# Side-chain edits in a minibinder against a Halobacterial output domain-containing protein

A binder for this site must cover exposed nonpolar side chains while accommodating the charged and amide groups among them, across strands, helices and loops. The target is a Halobacterial output domain-containing protein from Planctomycetia, possibly a single domain of it, and the binder has 69 residues. All structures and outcomes here come from computation, not from measurements of binding.

Target sequence: MTEPYDTPDQDAAPEILEAHWELEQVFQLFDDLSQGANVQHVQVRTASGGRAQDQSVTLLEAKELLKNGDARAIQIRYTFEAQDWCDTLMVKSDEVHIIRTRV

Starting binder: HFYGAENLSEVMAALNLSKKAMKELIKLSKELTKVVNKAFDEGSDELREKAFKLVKKIRKILEEEAKKQ

Each candidate carries one binder edit and is compared with the reference, the best design so far. An edit is carried forward only where stated.

(1) Ser9Phe ranks level with the starting design. In helix 1, serine hydrogen-bonds to the backbone of target Pro14, Glu15 and Ile16. Phenylalanine instead rests against the first two, and new packing nearby on target Leu17 may offset the lost bonds.

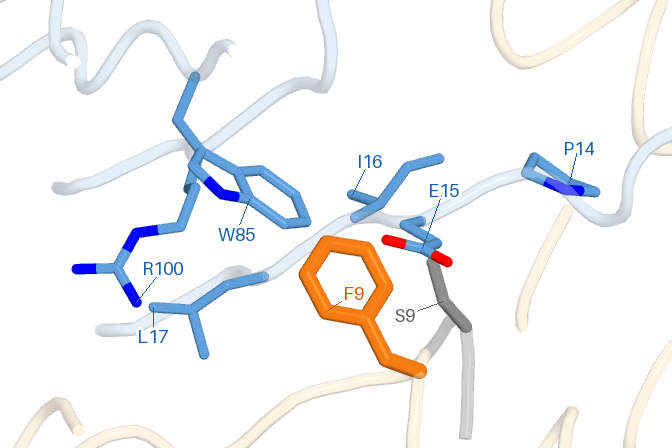
Ser9Phe near target Pro14, Glu15 and Ile16, with the old side chain gray, the new one orange and target residues blue. Here and below, any dashes link polar atoms that lie close in one sampled model; some don't hold up in repeat predictions, and the text doesn't count them.

(2) Tyr3His is predicted to be tolerated, without gain. This loop residue keeps its contact with target Leu29, adds Trp21 and Gln28, and hydrogen-bonds to Asp32, while binder Ser9 loses a bond to the target backbone.

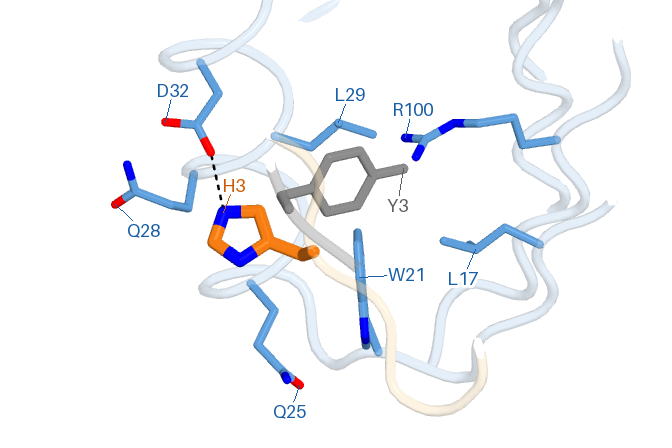
Tyr3His with target Trp21, Gln28, Leu29 and Asp32.

(3) Glu6Ile leaves the ranking about the same. It removes a negative loop charge near target Glu18 and forms a backbone hydrogen bond with target Ile16. Binder Leu8 loses its equivalent bond, suggesting an even exchange.

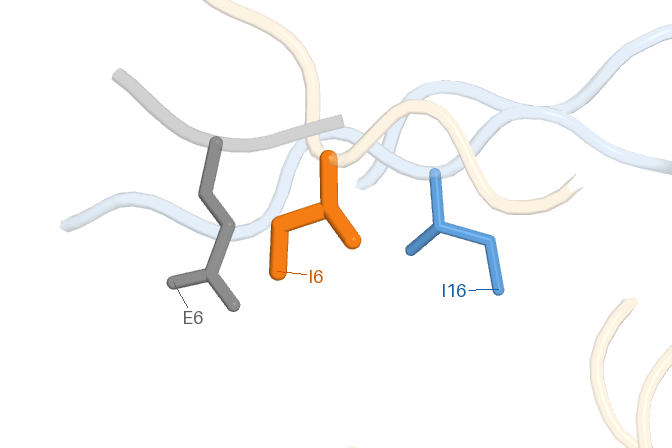
Glu6Ile beside target Ile16, with the old binder superposed on the new pose.

(4) Glu49Leu is neutral in silico. Neither side chain at this helix 3 position makes lasting contact with the target, which probably explains the indifference.

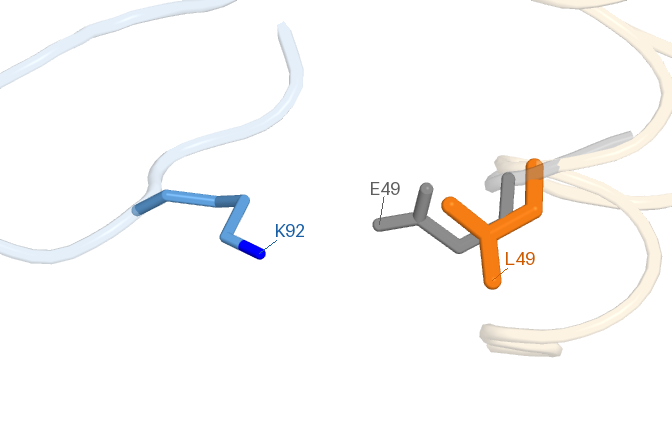
Glu49Leu with target Lys92.

(5) Ser29Ala ranks alongside the reference. In helix 2, alanine retains contact with target Pro14 and adds Ile16, but binder Ser9 loses its hydrogen bonds to that segment, perhaps cancelling any benefit.

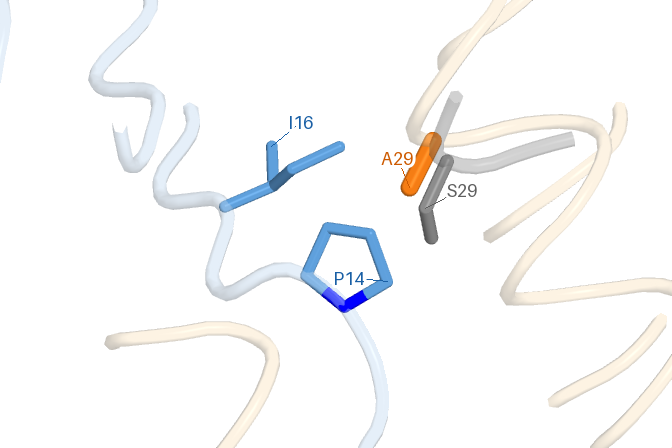
Ser29Ala with target Pro14 and Ile16.

(6) Phe52Glu ranks better and becomes the reference. The helix 3 ring lies against target Glu18, His20, His97 and Ile99; glutamate keeps the His97 contact and hydrogen-bonds to His20. A polar partner may suit these histidines enough to outweigh the like charge of nearby Glu18. Binder Ile26 also gains contact with target Asp11.

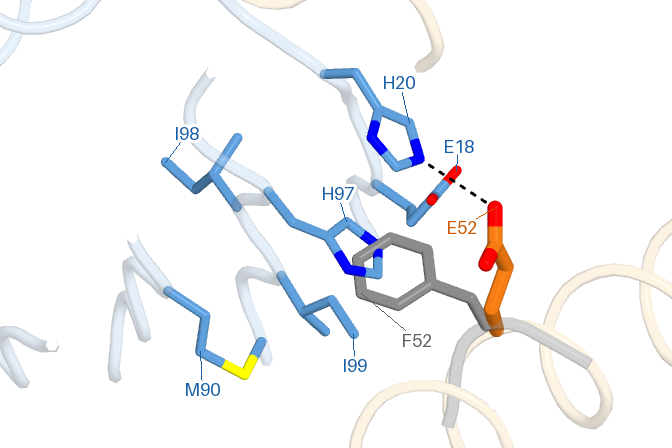
Phe52Glu with target Glu18, His20, His97 and Ile99.

(7) Val36Phe is predicted to be severely damaging. Valine in helix 2 sits against target strand residues Thr88 and Ile99, and the ring probably cannot fit there. The candidate yields no reliable arrangement of the complex, so its contacts cannot be interpreted.

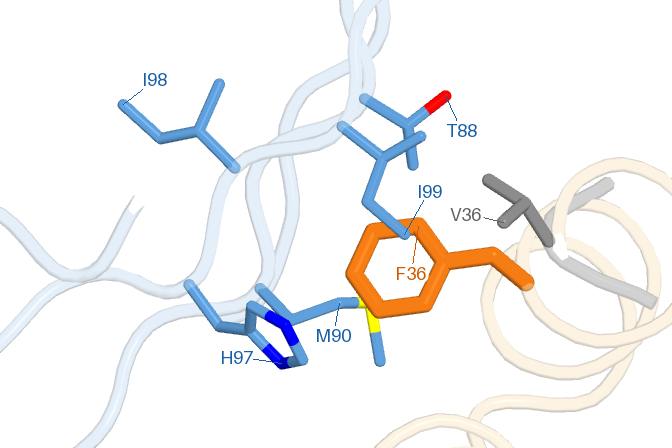
Val36Phe with target Thr88, Met90 and Ile99.

(8) Thr33Ile outperforms the reference by a wide margin in silico and is kept. Threonine in helix 2 only grazes target Thr101, whereas isoleucine packs against Pro14, Ile16 and Thr101. Replacing the hydroxyl with a larger hydrocarbon branch plausibly fills this mostly nonpolar patch. Neighbouring contacts also rearrange, with binder Ile26 reaching target Ala12 and Ala13.

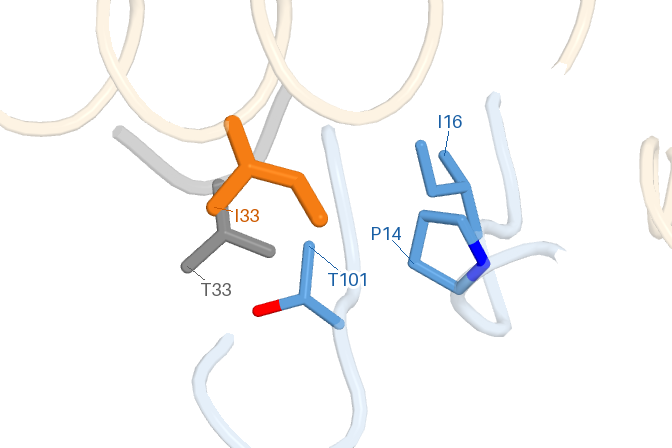
Thr33Ile with target Pro14, Ile16 and Thr101.

(9) Gly4Ser makes no appreciable difference to the ranking. Either loop residue merely brushes target Trp21, and the added hydroxyl finds no steady partner on the target.

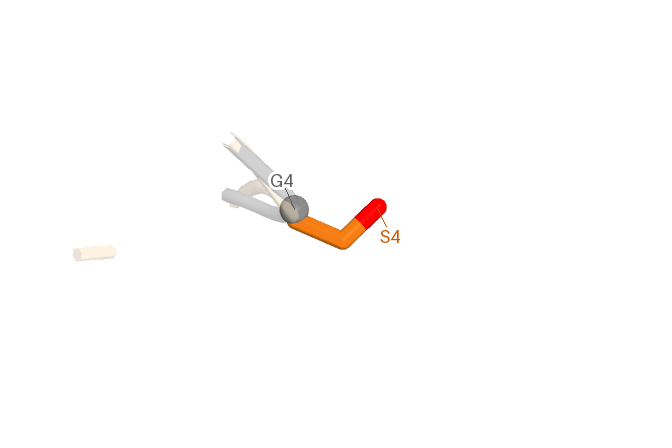
Gly4Ser, with no target residue near enough to draw.

(10) Phe2Thr is predicted to bind about as well as the reference. The loop phenylalanine lies against target Arg100, while threonine has no persistent contact. The contacts do not explain why this loss costs so little.

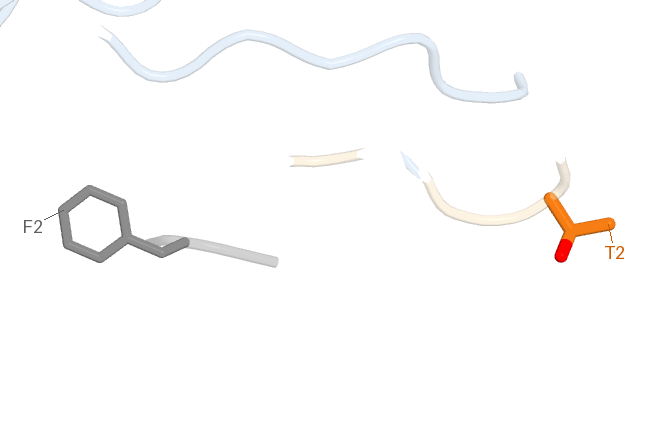
Phe2Thr, with the old binder superposed on the new pose and no target residue near enough to draw.

(11) With Lys23His, the ranking holds steady. Lysine in helix 2 does not engage the target, and histidine scarcely reaches target Tyr5, consistent with a peripheral position.

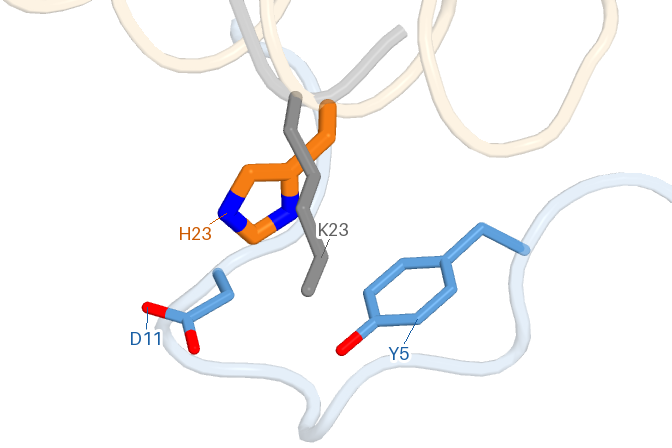
Lys23His with target Tyr5 and Asp11.

(12) Ile26Val is predicted to be tolerated but no better. The shorter helix 2 side chain gives up target Asp11 and retains Ala12 and Ala13, so the extra reach appears dispensable.

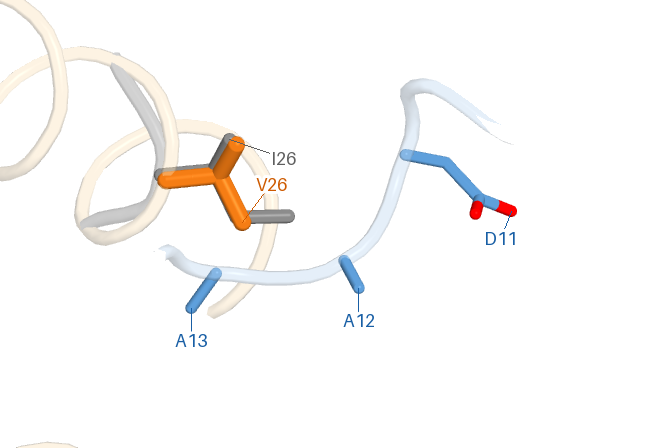
Ile26Val with target Asp11, Ala12 and Ala13.

(13) His1Tyr underperforms in silico. Both rings at the binder's N terminus rest on target Phe80, and the contacts leave the decline unexplained.

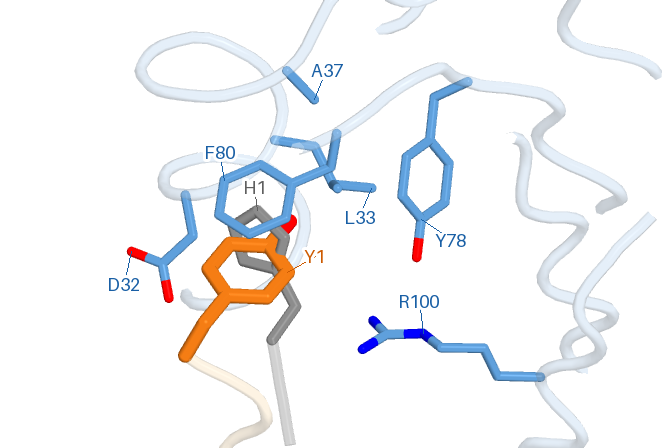
His1Tyr with target Asp32, Tyr78 and Phe80.

(14) Phe40Asn is predicted to stabilize the complex and is carried forward. The helix 2 phenylalanine covers target Gln43, Arg45, Ala73, Ile74, Gln75 and Thr88. Asparagine hydrogen-bonds to target Gln43 and Arg77, with further bonds involving backbone to Gln43 and Gln75. A small amide plausibly satisfies these polar groups better than a ring does. The pose also shifts, bringing binder Leu32 to target Thr101 and binder Gly43 to target Arg45, so the benefit may not be wholly local.

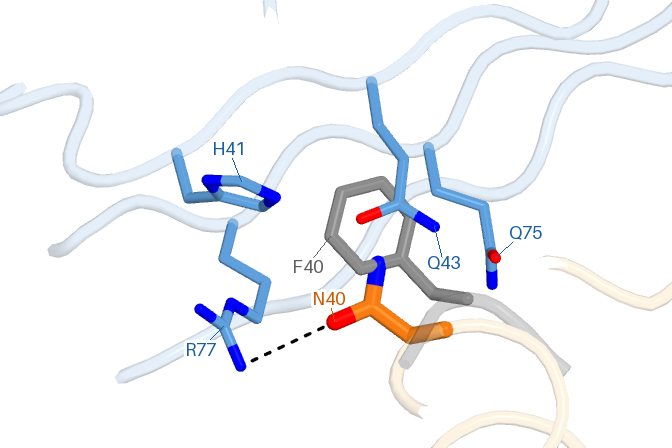
Phe40Asn with target Gln43, Gln75 and Arg77, the old binder superposed on the new pose.

(15) Ala5Leu is predicted to be advantageous and joins the reference. The loop alanine hardly reaches target Glu18, Ala19 and Trp21. Leucine packs against these and against Leu17, Ile98 and Arg100, probably burying nonpolar surface that a methyl group leaves open. Binder His1 also gains contacts with target Trp21, Gln25 and Gln28.

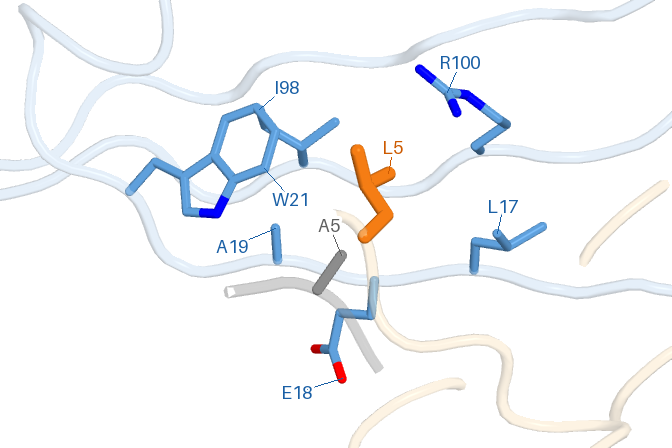
Ala5Leu with target Leu17, Ala19, Trp21, Ile98 and Arg100.

(16) Phe2Leu ranks on a par with the reference. Leucine loses target Tyr78 and Arg100 as packing partners but keeps Asp32, Leu33 and Phe80, along with backbone hydrogen bonds to Asp32 and Arg100. As with threonine earlier, the ring seems unnecessary.

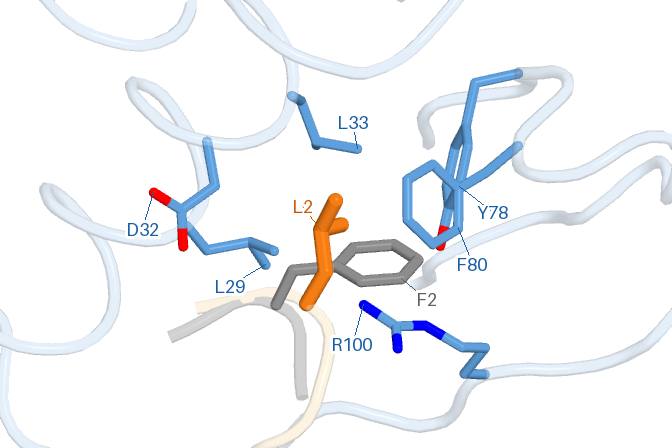
Phe2Leu with target Asp32, Leu33, Tyr78, Phe80 and Arg100.

(17) Arg48His is predicted to bind far worse. Although close to the positive target Arg45, this helix 3 arginine forms a salt bridge with target Asp54, hydrogen-bonds to Gln75 and lies along Ala73, Thr88 and Met90. Histidine retains only Met90 and adds a hydrogen bond to Arg45. Shorter and mostly uncharged, it presumably cannot span the same network.

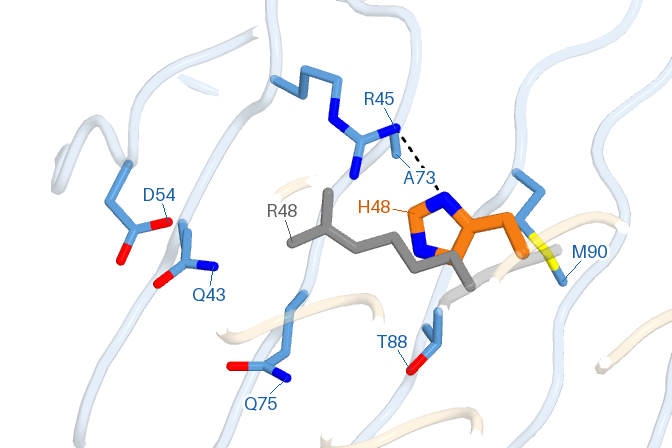
Arg48His with target Arg45, Asp54, Gln75 and Met90.

(18) Val36Trp ranks far worse. Valine now touches target Cys86 and makes a backbone hydrogen bond to Gln75, whereas the tryptophan candidate cannot be placed with confidence. Together with the phenylalanine result, this suggests too little room for a large ring in either pose.

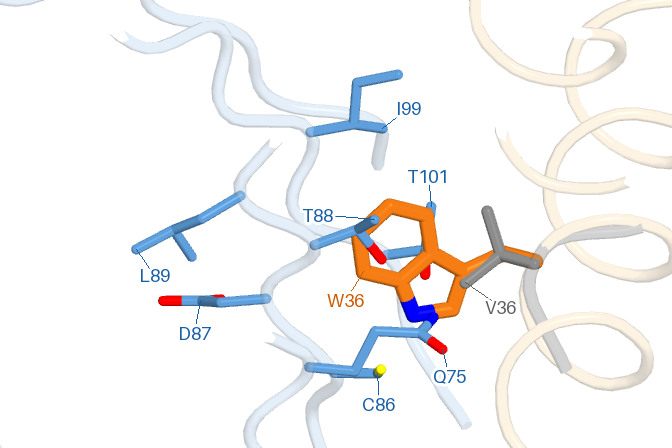
Val36Trp superposed on the earlier design's pose, with target Gln75, Cys86, Thr88 and Ile99.

(19) Met12Tyr has little predicted effect. Both helix 1 side chains contact target Ala13, so the ring adds no partner, and binder Val36 loses touch with target Cys86 at no evident cost.

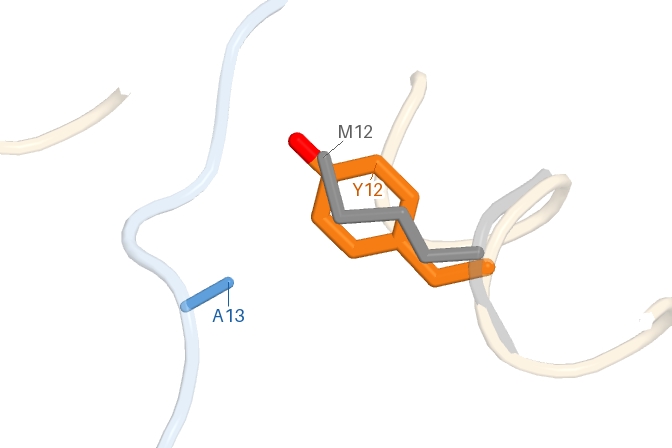
Met12Tyr with target Ala13.

The best design overall is candidate 15, carrying Ala5Leu/Thr33Ile/Phe40Asn/Phe52Glu. It ranks far better than the starting binder, and its interface is predicted with confidence.

Final binder: HFYGLENLSEVMAALNLSKKAMKELIKLSKELIKVVNKANDEGSDELREKAEKLVKKIRKILEEEAKKQ

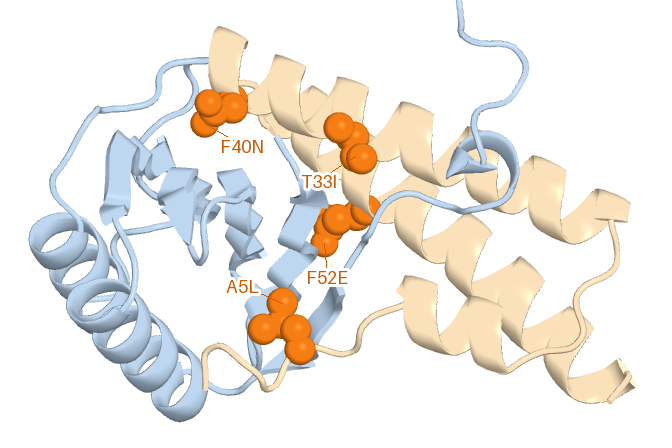
The final complex, with the target pale blue, the binder pale orange and side chains that differ from the start as orange spheres.

The predictions favor aliphatic side chains where the target offers nonpolar surface: binder Ile33, which gives the largest gain, against target Pro14, Ile16 and Thr101, and binder Leu5 against target Leu17, Trp21 and Ile98. On the more polar strand surfaces, they favor hydrogen-bonding side chains over phenylalanine. Binder Asn40 pairs with target Gln43, Gln75 and Arg77, while binder Glu52, in the final model, hydrogen-bonds to target His97 and forms a salt bridge with target Lys92.

They also favor keeping a compact valine at binder position 36 and a long, positive arginine at 48, within reach of target Asp54 and Gln75. The choices to avoid are large aromatics at 36, histidine at 48 and, less severely, tyrosine at 1. The other binder positions sampled accept the edits tried without predicted gain, even where contacts are added.